# A minibinder on the loops of a Fulvivirga C2 domain-containing protein

The surface this binder covers is made mostly of loops, with a greasy leucine–phenylalanine pair lying among tyrosines and charged residues. It belongs to a C2 domain-containing protein from Fulvivirga.

Target sequence: MIYKLRLLKLNCYRQNEADGDEIFIKYQNKRVWPLNSKYQKLNEGSAKLNLDISGIEKESMVTLELWDYDLFTPNDMLGTFSMLVNERGGPFTTDLKRDMGTDDSKYSIEWEVS

Starting binder, a 64-residue helical miniprotein: QPSRARLRAYYRIFKILRDAVNAAGPSDSEGAEDVERNPDFRAFKAFLIESGVFDEFNVFRKQQ

A model of the two together, with the target as the first chain:
């Protein structure tokens, strides 16, 4: 069974004390969002994604990386979204998971399967 | 060590240059490549480094 994963929106529940993050999303080592710029600034609120990833086999784990863009220092990976694609449905919500083991739940992604 | 007012002035310049880079559209390039491609941004980075304030500016910038 081959599925389509639709990324609906990216939620930011709060920002740091600094100005909002300048974010982009990578899938399979390729930047896939934003479509019209290098990054999108996101403070508390939501950004529409409306992106499709096709050709997903049943029980596949789809992993997206959320990145912070920077001009003077290397970009920082903020964390990953891991979505188990097992059946049609949605919307589902997945929280950002950080590599350092700290779960701050600052970001989530909403997605659906068709 | 630069004053807070001077760091804020540098930050205003940084934001102008950053917005110009972002408006150029998506690419696979890293930020450092984008800076090197823009003569004004390259000169601004060089100025901060030669003035000895680059590291402090980056700390200041990330707190804004």
């Amino acid at each position: 069974m081959i599925y389509k994963l639709r990324l609906l929106k990216l939620n930011c529940y709060r920002q740091n004390e600094a100005d909002g993050d300048e974010i982009f999303i990578k899938y399979q080592n390729k930047r896939v969002w934003p479509l019209n710029s290098k990054y999108q600034k996101l403070n508390e609120g939501s950004a529409k994604l409306n992106l499709d990833i096709s050709g997903i086999e049943k029980e596949s784990m789809v992993t997206l990386e959320l990145w912070d863009y920077d001009l003077f220092t290397p970009n920082d990976m903020l964390g990953t979204f891991s979505m188990l694609v097992n059946e049609r449905g949605g919307p589902f919500t997945t929280d950002l998971k950080r590599d350092m083991g700290t779960d701050d739940s600052k970001y989530s992604i909403e997605w659906e399967v068709s | 060590q630069p004053s807070r007012a001077r760091l804020r002035a540098y930050y205003r310049i940084f934001k102008i240059l950053r917005d110009a880079v972002n408006a150029a559209g998506p690419s696979d390039s890293e930020g450092a490549e984008d800076v090197e491609r823009n003569p004004d941004f390259r000169a601004f980075k060089a100025f901060l480094i030669e003035s000895g304030v680059f590291d402090e500016f980056n700390v200041f910038r990330k707190q804004q």

All structures and binding outcomes here are computed, not measured.

At the start, binder F14, V35, L48, F54 and F57 help surround target F72. Binder R18 pairs with target E22, and binder D34 with target K38. Each mutant is built on, and compared with, the best design so far, called the template. Mutations always refer to the binder.

## The binder's central loop and third helix

The D28W mutant is thought to leave the binder less able to bind the target. Neither the loop aspartate nor the tryptophan makes a steady target contact, so contacts do not explain the loss. The template stays.

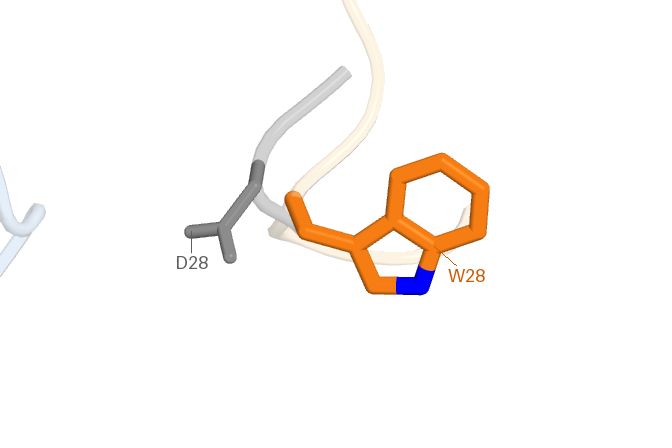
D28W, with no target residue near enough to draw; close-ups show old side chains in gray, new ones in orange and target residues in blue. The close-ups each come from a single predicted structure, whose polar contacts are dashed; the discussion ignores those that don't recur across predictions.

According to the prediction, D28W with F44I makes the binder far worse at holding the target. No reliable pose emerges, and both are dropped. Binder F44 only grazes target F72, but since D28W alone costs less, the aromatic ring may help support helix 3.

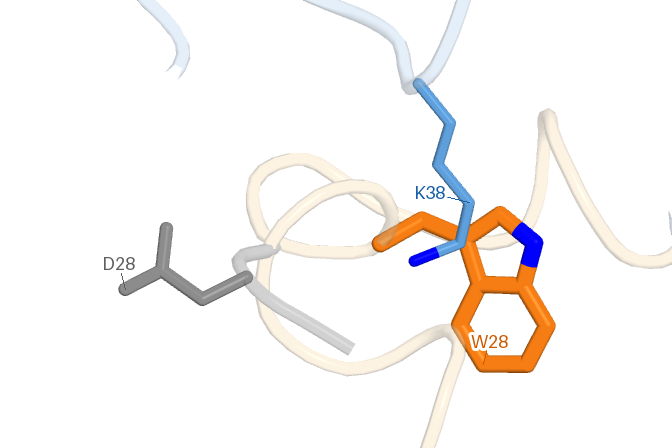
D28W near target K38, with the mutant laid onto the template's pose.

## Around target D70, L71 and F72

When G31P and R61Q enter the template, predicted binding improves. The glycine in helix 2 hardly reaches the target, whereas proline packs against target Y69, D70, L71, P74 and N75. In helix 4, Q61 hydrogen-bonds to target D70, replacing arginine's salt bridge and its packing on F72. Proline's rigid ring plausibly fills a gap, though credit cannot be divided. This mutant becomes the template.

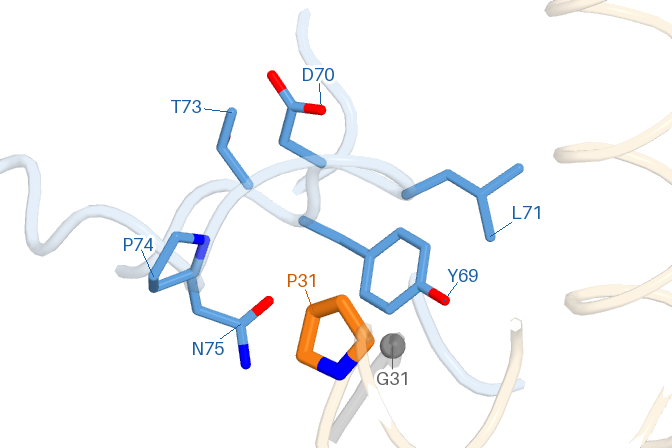
G31P beside target Y69, D70, L71, T73, P74 and N75.

The F14L and Q61M mutant is expected to be much less able to bind, and it yields no dependable pose. It shrinks the helix 1 ring resting on target L71 and F72 and removes the amide bonded to target D70. Either change could be responsible, and neither is kept.

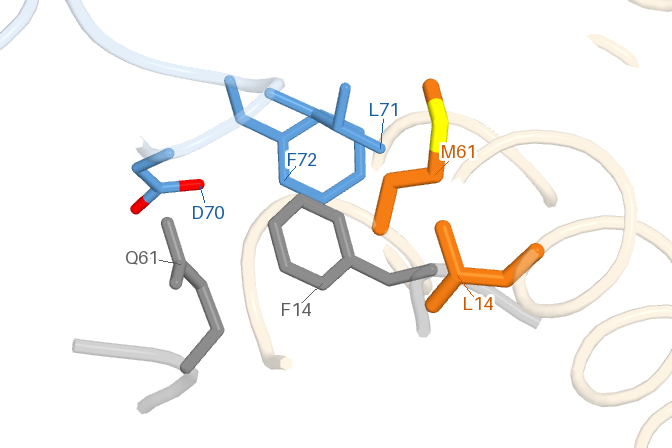
F14L and Q61M with target D70, L71 and F72.

The prediction has L48F with Q64K making the binder far worse at holding the target. F48 in helix 3 packs on target F72 as leucine does, and terminal K64 gains a salt bridge to target E22, where glutamine only brushes target A18 and D19. However, binder S27 and S29 lose backbone hydrogen bonds to target K38. Added bulk may shift the fit, and the template is unchanged.

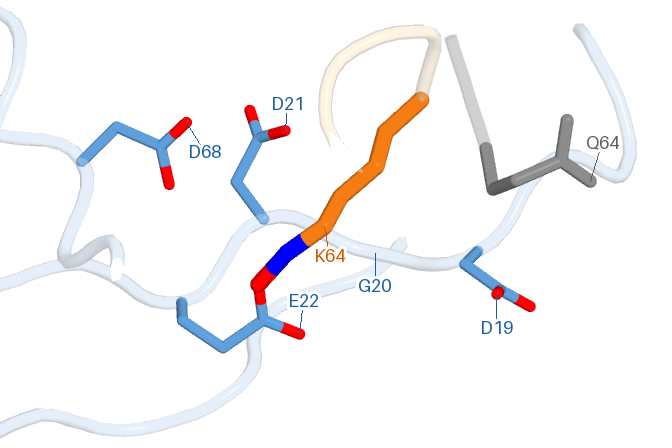
Q64K near target D19, G20, D21, E22 and D68.

With F41A introduced, modelled binding improves. In helix 3, the phenylalanine only skims target L71, and the alanine only skims F72. Elsewhere, binder R18 and V21 settle onto target L71 and binder D19 hydrogen-bonds to target Y39, although the central loop loses some contacts. Removing the ring may let helix 1 seat better. F41A joins the template.

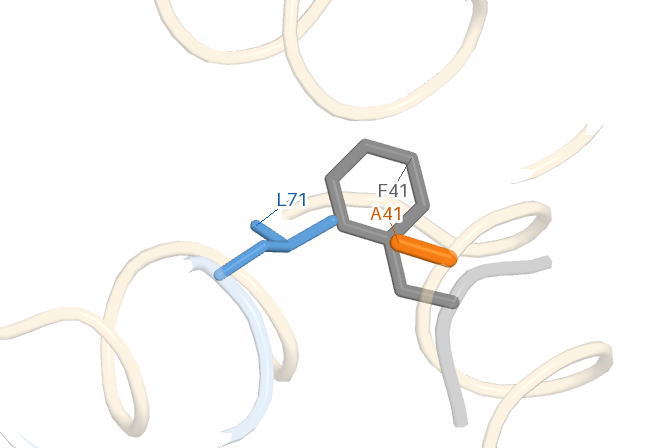
F41A beside target L71.

## Around target K38, Y39 and their acidic neighbours

The G25D and S27A mutant is predicted to be better able to bind. Where the loop glycine scarcely meets target K38, aspartate packs on it and forms a salt bridge and a backbone hydrogen bond. A27 keeps serine's backbone bond to target R31 and adds one to K38. An acid suits this lysine, though the mutations are not separated. Both are carried forward.

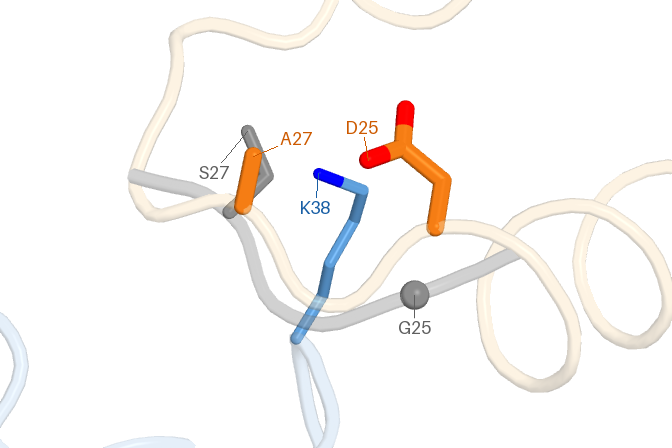
S27A and G25D with target K38.

By the prediction, R18E with D25G makes the binder worse at holding the target. R18 in helix 1 lies against target Y39, Y69 and L71 and pairs with E22. Glutamate still reaches Y39 and L71 but puts negative charge near target E22 and D70, while G25 gives up the K38 salt bridge. Both changes probably spoil the charge match, and neither is kept.

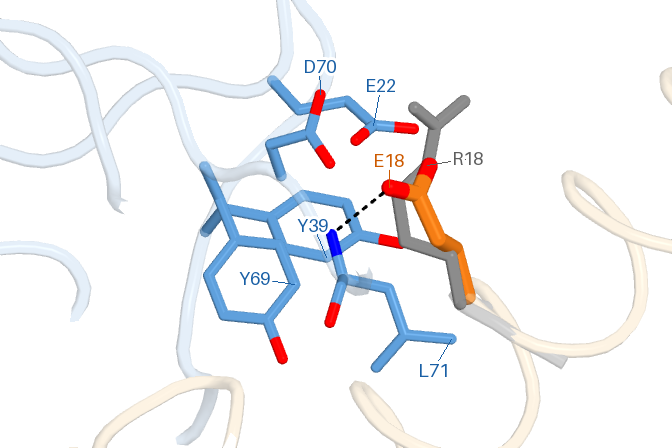
R18E among target E22, Y39, Y69, D70 and L71.

When D19E is introduced, predicted binding is essentially unchanged. The helix 1 aspartate hydrogen-bonds to target Y39 and pairs with target K41, while the longer glutamate only grazes Y39. Those polar contacts appear dispensable. The template keeps aspartate.

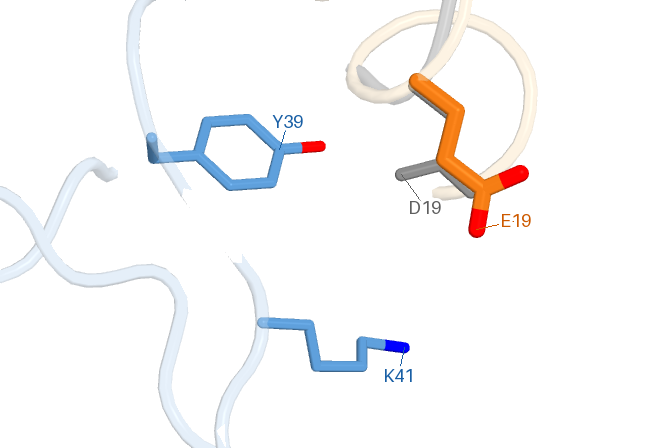
D19E beside target Y39 and K41.

The K15D and K62Q mutant is thought to be about as able to bind as the template. Binder position 15 trades a salt bridge with target D19 for one with target K41. In helix 4, position 62 exchanges salt bridges to target D70 and D76 for hydrogen bonds to D70 and T73. The new partners may compensate for the old. Neither mutation is adopted.

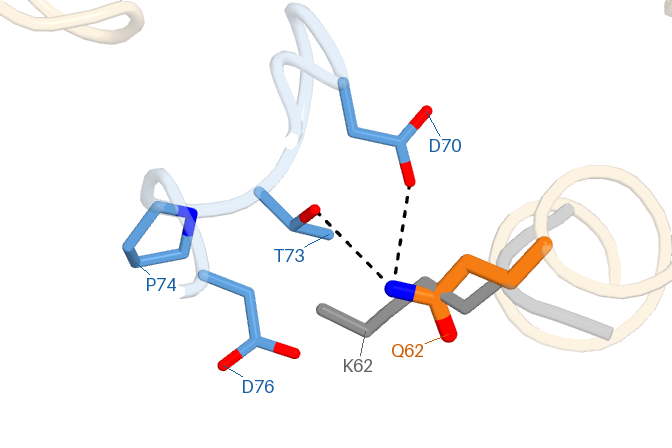
K62Q near target D70, T73, P74 and D76.

## The hydrophobic pocket and its rim

According to the prediction, Y11H with F57W makes the binder no better or worse at holding the target. Histidine in helix 1 loses tyrosine's hydrogen bond to target D19, while tryptophan in helix 4 packs on target F72 as phenylalanine does. This side of the pocket seems to accept a larger ring, but the template stays.

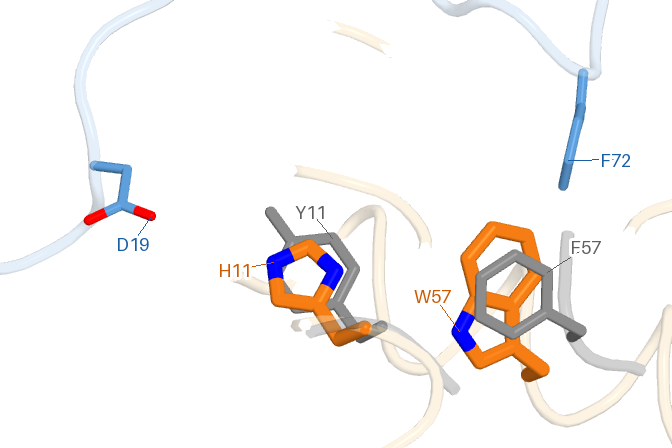
F57W and Y11H with target D19 and F72.

Introducing D25G and A41V weakens computed binding. Valine packs on target L71, which alanine only brushes, while glycine forfeits the salt bridge to target K38. The lost charge pair may outweigh the new packing, or position 41 may prefer less bulk. Both are discarded.

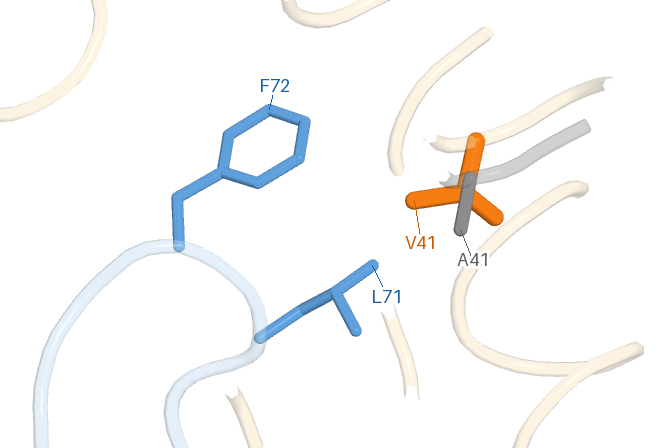
A41V beside target L71 and F72.

## The central loop against target R31 and K38

The D28R and R37H mutant is expected to be less able to bind. In this template, binder D28 packs on target R31 and hydrogen-bonds to its backbone. Arginine instead makes a backbone bond to target K38, and binder D25 loses its salt bridge there. H37 in helix 2 removes a positive charge near K38 but makes no steady contact. Arginine may unsettle the loop on this basic patch, and the template stands.

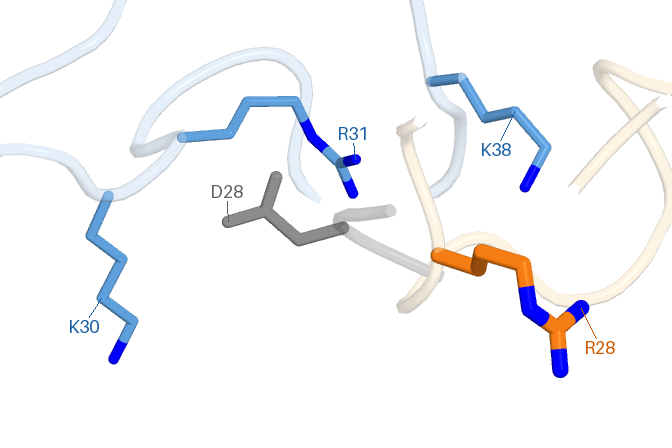
D28R near target K30, R31 and K38.

The model finds that R18Y with P26H makes the binder far worse at holding the target, with no trustworthy pose. Tyrosine cannot reproduce arginine's salt bridge to target E22, and histidine replaces a loop proline that touches target R31 and N36. The individual effects are unresolved, and both mutations are dropped.

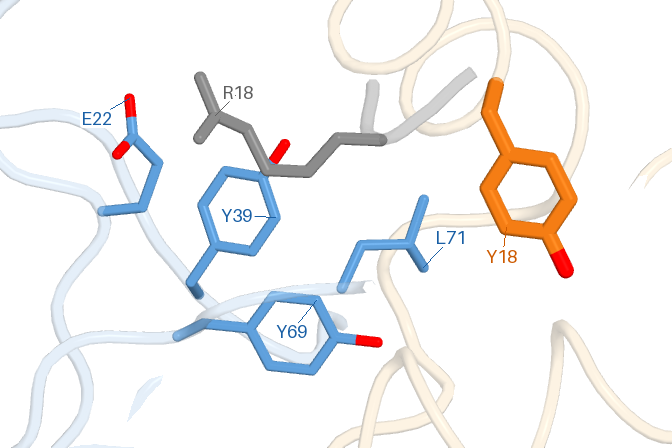
R18Y with target E22, Y39, Y69 and L71, the mutant laid onto the template's pose.

When L17V and P26K are introduced, predicted binding stays about the same. Valine in helix 1, like leucine, only grazes target L71. Lysine preserves proline's backbone bond to target R31 and its packing on N36. Proline therefore seems inessential, hinting that R18Y drives the previous mutant's loss. The template is retained.

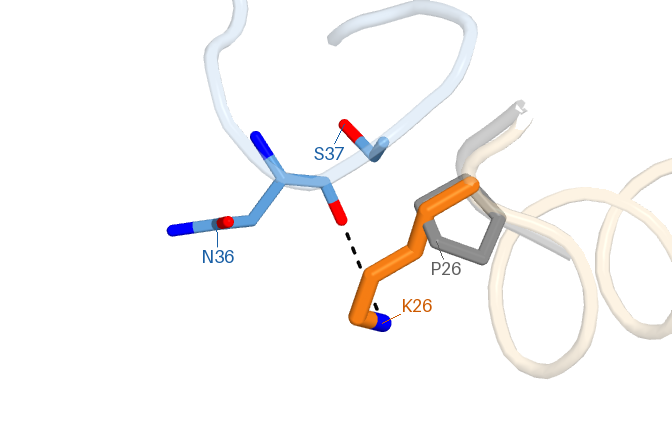
P26K beside target N36 and S37.

The D25G and P31S mutant is predicted to be less able to bind. Serine still packs on target Y69 and L71 and adds hydrogen bonds to the backbone of D70 and T73, but loses proline's packing on D70 and N75. Glycine again gives up the K38 salt bridge. Every mutant carrying D25G fares worse, which suggests the aspartate matters, although D25G never appears alone. Neither mutation is kept.

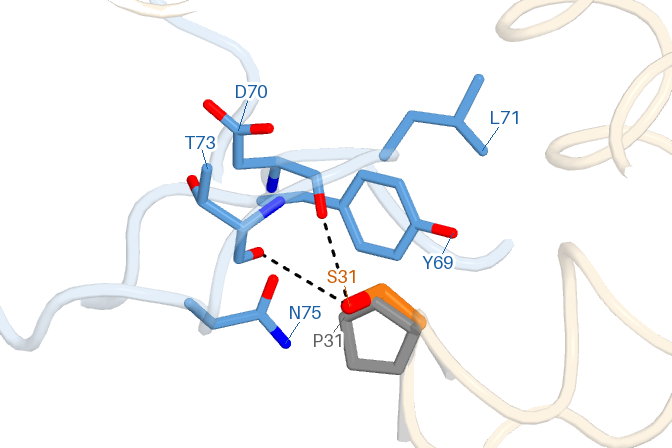
P31S among target Y69, D70, L71, T73 and N75.

## The whole interface

The best design carries G25D, S27A, G31P, F41A and R61Q. Its modelled interface is confident, and it is predicted to bind far better than the starting binder.

Final sequence: QPSRARLRAYYRIFKILRDAVNAADPADSEPAEDVERNPDARAFKAFLIESGVFDEFNVFQKQQ

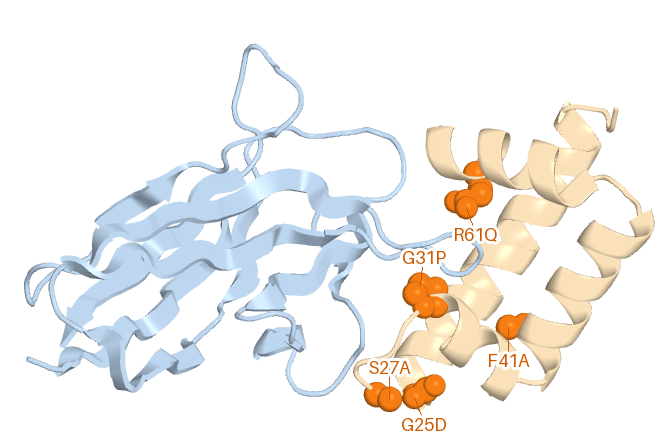
The final complex, with the target pale blue, the binder pale orange and side chains that differ from the start as orange spheres.

The predictions favor a hydrophobic pocket around target L71 and F72, lined by binder F14, V35, F44, L48, F54 and F57. They favor a small side chain at binder position 41, the only gain traced to a single mutation, and proline at 31 against target Y69 to L71. Around that core, charges should complement the target, with binder R18 facing E22 and binder D25 and D34 facing K38. Binder positions 11, 15, 17, 19, 57 and 62 tolerate the substitutions tried.

The changes to avoid, mostly inferred from paired mutations, are replacing binder R18, removing the acid at 25, shrinking the rings at 14 or 44, enlarging 48, and putting tryptophan or arginine at 28.